Working along the edge of a Knr4/Smi1-like domain

The most distinctive residue at this site is a tyrosine, the only aromatic side chain the target offers there. On one side of it runs a helix rich in acidic residues. On the other lies a loop of leucines and glycines, which gives a binder greasy but shallow ground to rest on. The target is a Knr4/Smi1-like domain-containing protein, and the binder is a small protein that meets it mainly with two helices.

Target sequence: MDKDKVLDELKHIETSRAIKLPSAYKKFLSEEIQDKEVYEIKNKQGDSVYIFNYLDVVERNETYTIHDVEPDYFLIGQDGDLGYFICIKDSSDKIYSLDLGALGSLDMDEEAKDLYDLRA

Starting binder sequence: NNPQDAGLSPEEREERRLFRIRVTKMLLTIFRKQLPKVQAEFAEAVAAGDEREARRKARMVRDIIEFIALLERVLRALEAQ

Backbone model:
């Protein structure tokens, strides 16, 4: 798989949605995931966290209407009902989490410095 | 009263609970309306023979149904407090 292809498609996502994706996130998708349909990482607690590939990530945000409910964030993965997010309003690589049942009503929890740090 | 919220007065905790109830109800309204729209899009994809789109929409339908169920559980828990 050509990582430049993934990076080009992520650029189209940024342009079409008027968002900025963090550098570590783009690197992870282009180098570690590419077009793998199911990509699982184990976090430091031993939980399985599924990270969406570049082909799926837009649809996952559409499913939960993240643009309307959490406009500063982008859904990048999940562990059941626990959503994993990046911020699209700054240059931070930080990873956040929030129970999907608390969308719009509770603050995000900071989980890691980036996706590489989230992984055990 | 729950002492783990020691930084909040009883009034502040109630305001927070009521806010969460309002948001949860708003989301339920949104997703209950969204579900039949995505179900119609699924039916359109099936009728068009668009297998990839049909599978995509079927996944969305399942996940929206599950999300509504999650929000209903959250609402019941908040209202029981």
């Amino acid at each position: 798989m050509d990582k430049d292809k993934v990076l080009d498609e992520l650029k189209h996502i940024e342009t079409s949605r008027a968002i900025k994706l963090p550098s570590a996130y783009k690197k992870f998708l282009s180098e570690e995931i590419q077009d793998k349909e199911v990509y699982e990482i184990k976090n430091k607690q031993g939980d399985s966290v599924y990270i969406f590939n570049y082909l799926d990530v837009v649809e996952r945000n559409e499913t939960y209407t993240i643009h309307d409910v959490e406009p500063d964030y982008f859904l990048i993965g999940q562990d059941g009902d626990l959503g994993y997010f990046i911020c699209i309003k700054d240059s931070s690589d930080k990873i956040y989490s929030l129970d999907l049942g608390a969308l719009g009503s509770l603050d995000m929890d900071e989980e890691a410095k980036d996706l590489y740090d989230l992984r055990a | 009263n729950n002492p783990q919220d020691a930084g909040l007065s009883p009034e502040e905790r109630e305001e927070r609970r009521l806010f969460r109830i309002r948001v949860t109800k708003m989301l339920l309204t949104i997703f209950r309306k969204q579900l039949p729209k995505v179900q119609a899009e699924f039916a359109e994809a099936v009728a068009a023979g668009d297998e990839r789109e049909a599978r995509r929409k079927a996944r969305m339908v399942r996940d929206i149904i599950e999300f509504i169920a999650l929000l209903e559980r959250v609402l019941r828990a908040l209202e029981a407090q």

None of these binders has been made or tested in a laboratory; every structure and every effect on binding described here is computed. Each candidate carries one or two replacements and is compared with the incumbent, the best design so far. A candidate predicted to bind better becomes the new incumbent; otherwise the incumbent stays. At the outset, the incumbent is the starting design.

How would you classify the F19L + L71Y variant: affinity-enhancing, affinity-reducing or neutral toward the target? F19 is on the binder's first helix and L71 on its second.

Result: Affinity-reducing, by a large predicted margin, so the incumbent stays. Binder F19 rests against target S105, and L19 loses that contact. Binder L71 sits on target G101; Y71 still does, and adds contact with L100 and hydrogen bonds to the backbone of L100 and L103. The new bonds evidently do not rescue the pair. Perhaps a large, partly polar ring suits this spot less well than leucine, but the two replacements cannot be separated.

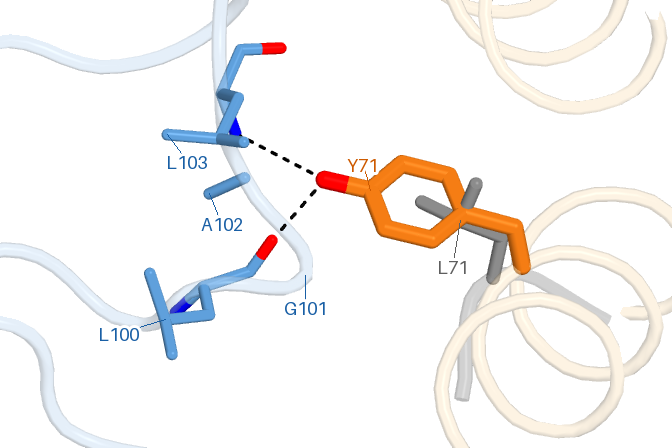
Close-up of L71Y with target residues L100, G101, A102 and L103; the old side chain is gray, the new one orange and the target's residues blue. Dashes in these pictures mark polar contacts in a single prediction; a bond that most other predictions lack is treated as absent in the text.

Could M26R + R56I boost the binder's affinity for the target? M26 is on helix 1, R56 on helix 2.

Result: Yes, it is predicted to boost binding, and both replacements are carried forward. Neither M26 nor R26 has a lasting contact with the target. Binder R56 lies against target E59 and forms a salt bridge with E62; I56 keeps the first contact and gives up the second. On paper that is a loss, so the contacts do not explain the gain, nor do they show which replacement matters.

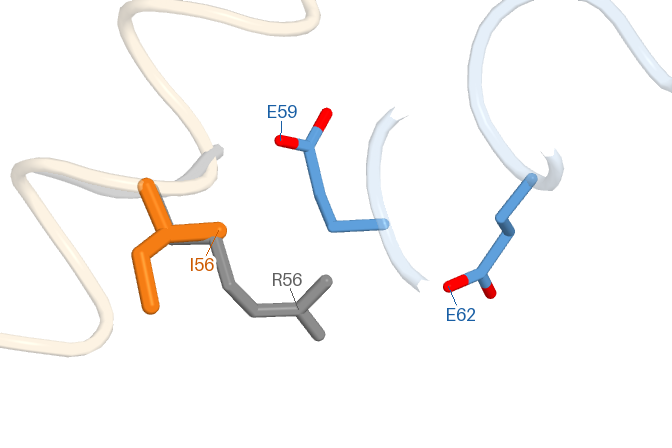
Close-up of R56I with target residues E59 and E62.

Does R20H weaken binding? R20 is on the binder's first helix, near the far end of the target's loop.

Result: Yes, the model expects weaker binding, and the incumbent stays. Binder R20 reaches across target S105 and L106. H20 keeps S105 but trades L106 for A102, while binder V23 loses S105 and binder F67 loses L103. A likely reason is that the shorter histidine cannot cover L106 as the long arginine does.

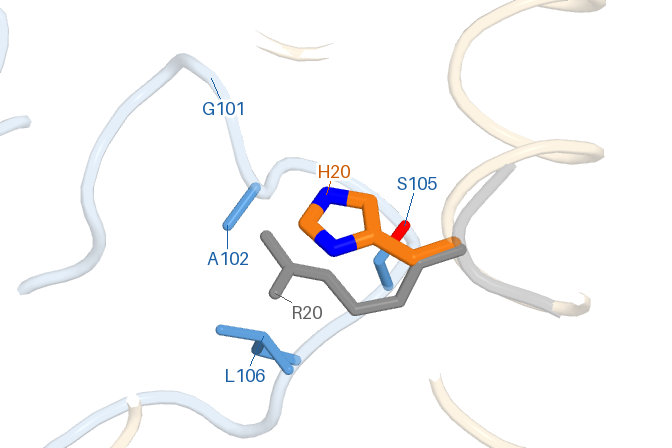
Close-up of R20H with target residues G101, A102, S105 and L106.

Would the binder bind better or worse after V23A + R59T? V23 faces the target's loop from helix 1, and R59 faces its acidic helix from helix 2.

Result: Worse, according to the prediction; the incumbent stays. A23 still touches target S105 but no longer G104. Binder R59 makes salt bridges with target D56 and E59, and T59, which is short and uncharged, makes neither, keeping only a faint contact with R60. The lost charge pairing may contribute, but V23A changes at the same time, so the cause stays open.

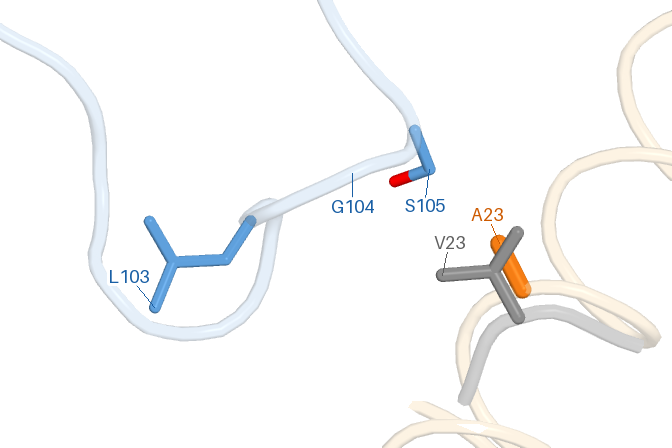
Close-up of V23A with target residues L103, G104 and S105.

Will the target be bound less tightly after M60R + L70F? Both positions are on the binder's second helix.

Result: Yes, less tightly, by prediction, and the incumbent stays. R60 looks well placed: it keeps M60's contact with target E59, adds a salt bridge to it and hydrogen-bonds to T63. F70 keeps L70's contacts with target D81 and G101 but loses L100. Elsewhere, binder R59 loses its salt bridge with D56, and binder N2 and Q4 lose L106 and D107. Local gains at R60 may be outweighed by these losses, though the pair hides each replacement's share.

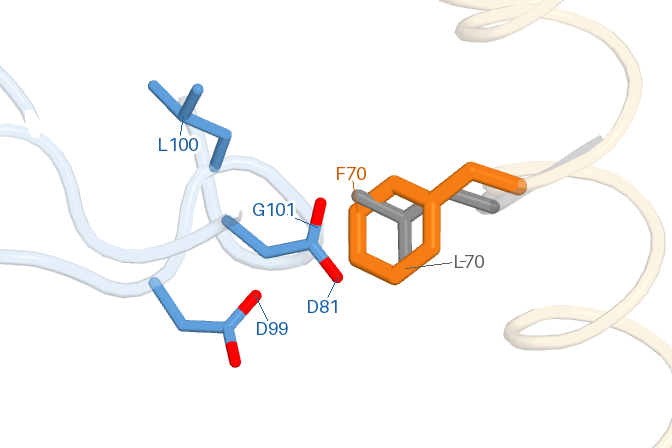
Close-up of L70F with target residues D81, D99, L100 and G101.

How would you classify F31Q: affinity-enhancing, affinity-reducing or neutral? F31 is on helix 1, beside the target's tyrosine.

Result: Affinity-enhancing, the model predicts, and F31Q joins the incumbent. Binder F31 lies against target Y64 and T65. Q31 instead hydrogen-bonds to T65 and to the backbone of T63. Nearby, binder Q34 also bonds to the backbone of T63, R26 to the backbone of D68, and I30 now touches T65. The likely reason is polarity: a side chain that can hydrogen-bond suits this threonine-lined stretch better than a purely greasy ring.

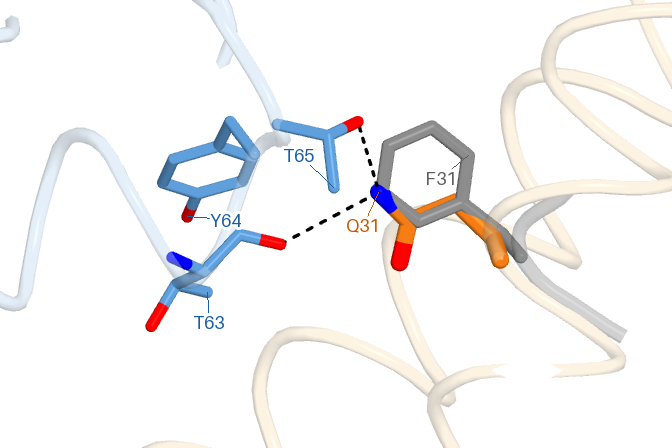
Close-up of F31Q with target residues T63, Y64 and T65.

Could L71I boost binding to the target?

Result: No, binding is predicted to stay about level, and the incumbent stays. L71 touches target G101, and I71 has no lasting contact. Binder F19 also loses S105, while binder L27 and F67 lose L103. It is surprising that so many lost contacts cost so little, and the contacts do not say why. Isoleucine does at least keep the position greasy and similar in size.

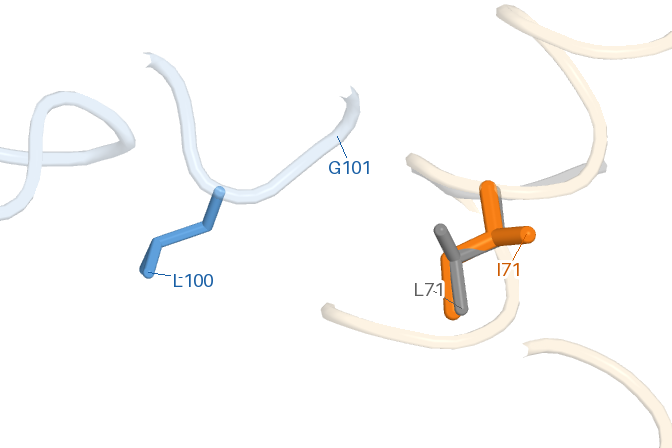
Close-up of L71I with target residues L100 and G101.

Does R20Q + L27K weaken binding? Both positions are on helix 1, a little under two turns apart.

Result: Yes, the predicted binding is weaker; the incumbent stays. Q20 keeps target S105 but loses L106, just as H20 does. K27 keeps L27's contacts with target V69 and L103 and adds hydrogen bonds to the backbone of G101 and L103. Binder F67 and V74 each lose a loop contact. The shorter, uncharged Q20 is a plausible culprit, but the charge that K27 brings to a greasy spot cannot be ruled out.

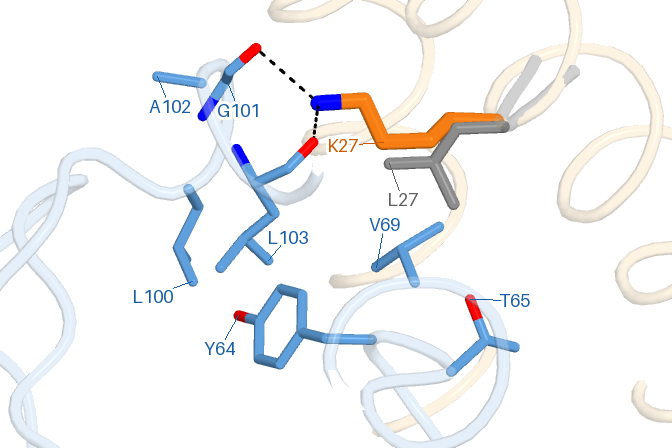
Close-up of L27K with target residues Y64, T65, V69, L100, G101, A102 and L103.

Would the binder bind better or worse after F67Y + L70F? These neighbors on helix 2 both meet the target's loop.

Result: Neither; binding should be similar, and the incumbent stays. Y67 keeps F67's contacts with target Y64 and L100, gains a hydrogen bond to the backbone of L100 and loses L103. F70 again keeps D81 and G101 and loses L100. Binder L71 and V74 also let go of G101. Gains and losses may roughly cancel, since both new side chains remain aromatic and largely greasy.

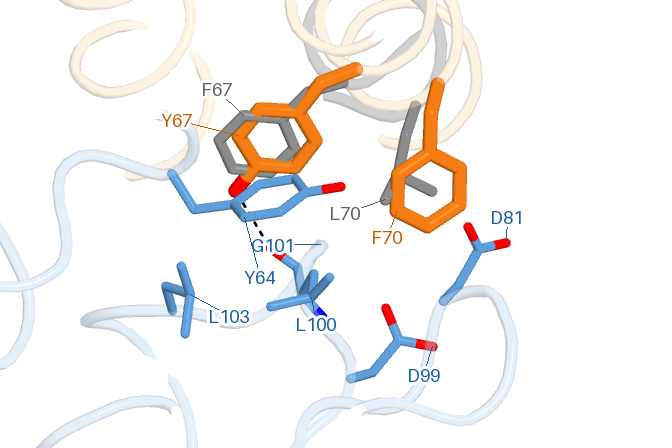
Close-up of L70F and F67Y with target residues Y64, D81, D99, L100, G101 and L103.

Will the target be bound less tightly after V23A + I30V, two trims on helix 1?

Result: No, about equally tightly, by prediction; the incumbent stays. A23 keeps target S105 and loses G104. V30 keeps T65 and loses D68. Binder R26 exchanges its bond to the backbone of D68 for a salt bridge with the same residue. Both replacements stay greasy, which may be why the trims are tolerated. V23A therefore need not be harmful in itself, at least in this incumbent.

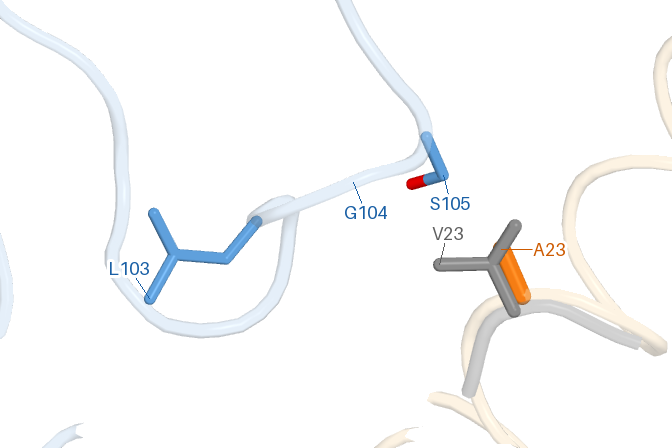
Close-up of V23A with target residues L103, G104 and S105.

How would you classify F67L: affinity-enhancing, affinity-reducing or neutral?

Result: Neutral, as far as the model can tell, so the incumbent stays. L67 holds on to target Y64 and L100 and loses only L103. A greasy side chain seems to be enough here, with or without a ring.

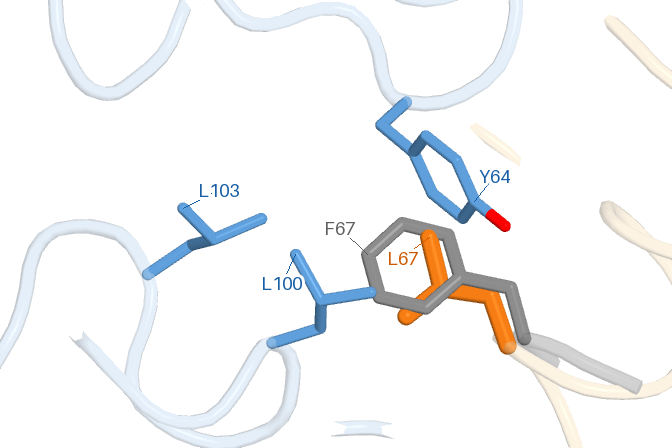
Close-up of F67L with target residues Y64, L100 and L103.

Could R26Y boost binding?

Result: No, binding is predicted to stay level; the incumbent stays. Binder R26 hydrogen-bonds to the backbone of target D68; Y26 gives that up and rests on V69 instead. Binder L71 also loses G101. One modest contact appears to stand in for another.

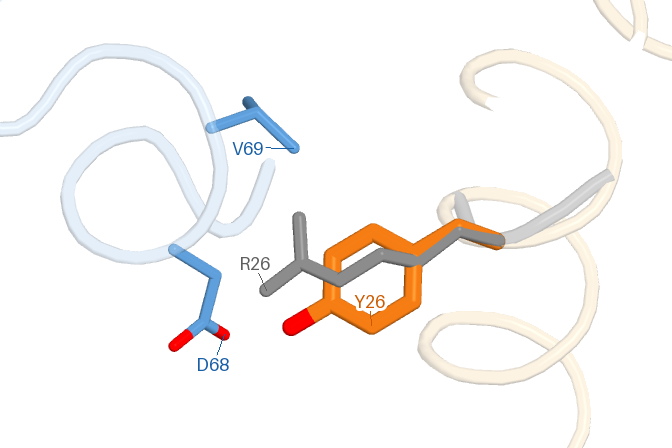
Close-up of R26Y with target residues D68 and V69.

Does N2T weaken binding? N2 is in the loop at the start of the binder.

Result: No, predicted binding looks unaffected, and the incumbent stays. N2 rests against target L106, whereas T2 only grazes it. That single contact probably contributes little.

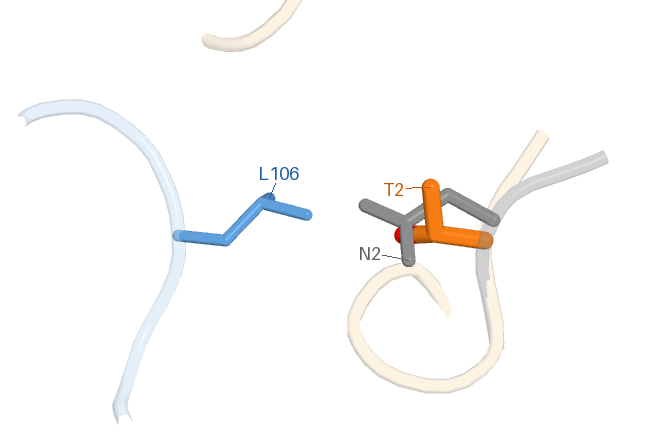
Close-up of N2T with target residue L106.

Would the binder bind better or worse after R20L?

Result: Worse, the model suggests; the incumbent stays. L20 keeps target S105 but loses L106, and binder N2 and Q4 lose L106 as well. Q4 also loses its bond to the backbone of D107. Greasy leucine is no better at holding L106 than polar histidine or glutamine, which suggests that arginine's length matters here.

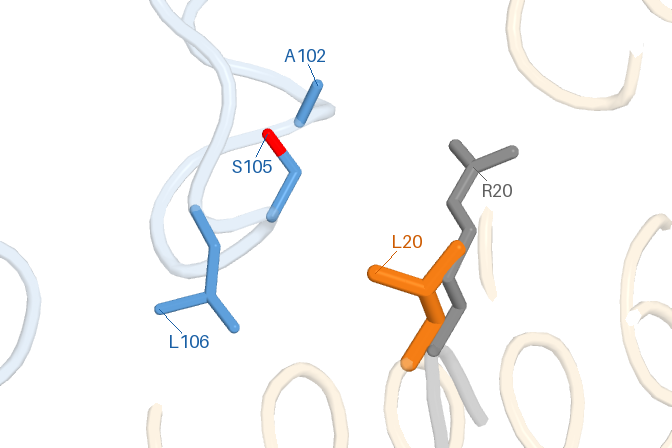
Close-up of R20L with target residues A102, S105 and L106.

Will the target be bound less tightly after M60Q + L71K, both on helix 2?

Result: Yes, less tightly, by prediction, and the incumbent stays. Q60 keeps M60's contact with target E59 and adds hydrogen bonds to E59 and T63. K71 keeps G101 and bonds to the backbone of L100, G101 and L103. Every listed change is a gain, so the contacts do not explain the result. A charge placed on greasy ground may carry a cost they do not show.

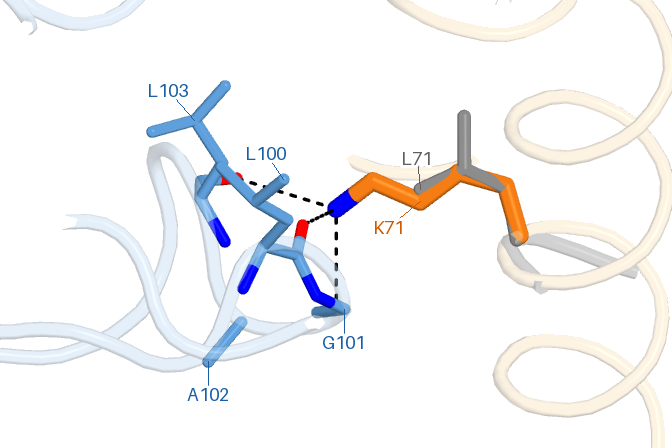
Close-up of L71K with target residues L100, G101, A102 and L103.

How would you classify R26M + L27H, neighbors on helix 1?

Result: Neutral, on the model's reckoning; the incumbent stays. M26 loses the bond to the backbone of target D68 and merely brushes V69. H27 keeps V69 and L103 and adds hydrogen bonds to T65 and the backbone of Y64, while binder F67 loses L103. The new bonds may offset the losses.

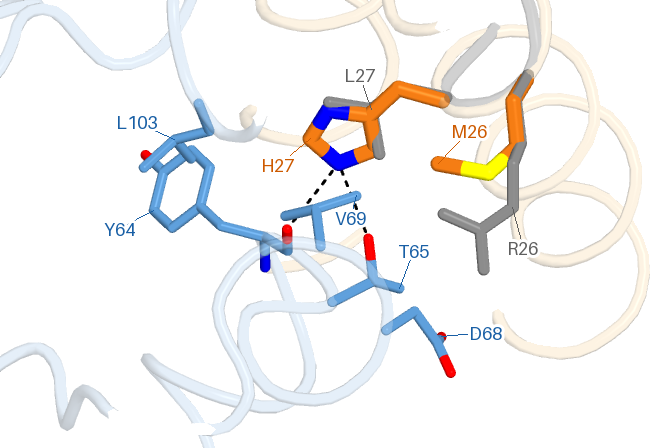
Close-up of L27H and R26M with target residues Y64, T65, D68, V69 and L103.

Could L27Y + R59Q boost binding?

Result: No, binding is expected to stay about level, and the incumbent stays. Y27 keeps target V69 and L103 and gains a hydrogen bond to the backbone of Y64. Q59 loses the salt bridges with D56 and E59 and has no lasting contact of its own. Y27 may be making up for the lost charge pairing, but the pair does not prove it.

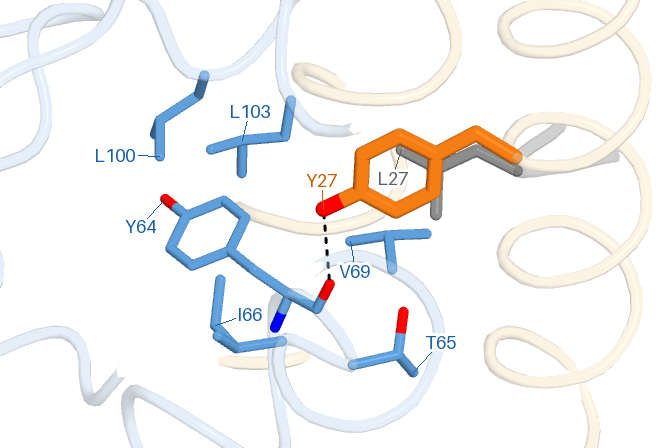
Close-up of L27Y with target residues Y64, T65, I66, V69, L100 and L103.

The overall best is therefore the starting design with M26R, R56I and F31Q. It is predicted to bind far better than the start, and its modelled interface is a confident one.

Final binder sequence: NNPQDAGLSPEEREERRLFRIRVTKRLLTIQRKQLPKVQAEFAEAVAAGDEREARIKARMVRDIIEFIALLERVLRALEAQ

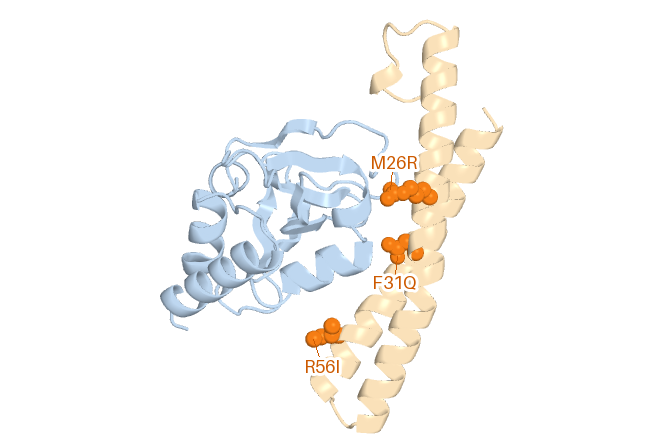
The whole final complex, with the target pale blue, the binder pale orange and the side chains that differ from the start shown as orange spheres.

What does this target want from a binder? Along its leucine-glycine loop, the predictions favor greasy side chains at binder positions 23, 27, 67, 70 and 71. Position 67 accepts leucine, and tyrosine when paired with L70F. Position 71 accepts isoleucine, but both pairs that put tyrosine or lysine there do worse, so large or charged groups are best avoided. Position 27 tolerates tyrosine or histidine in pairs; lysine appears only in a losing pair.

At position 20, keep arginine. Histidine and leucine each lower predicted binding on their own, glutamine does so in a pair, and all three lose target L106. Beside target T63 and T65, position 31 favors a side chain that can hydrogen-bond, as glutamine does.

Facing the acidic helix, R59 has a sensible charge match with D56 and E59, yet its removal hurts in one pair and not in another, so its value is uncertain. M60 is best left alone for now, since both pairs that change it do worse. Positions 2 and 26 look forgiving. Above all, an added hydrogen bond or salt bridge is no guarantee: several candidates gain them and are still predicted to bind less well.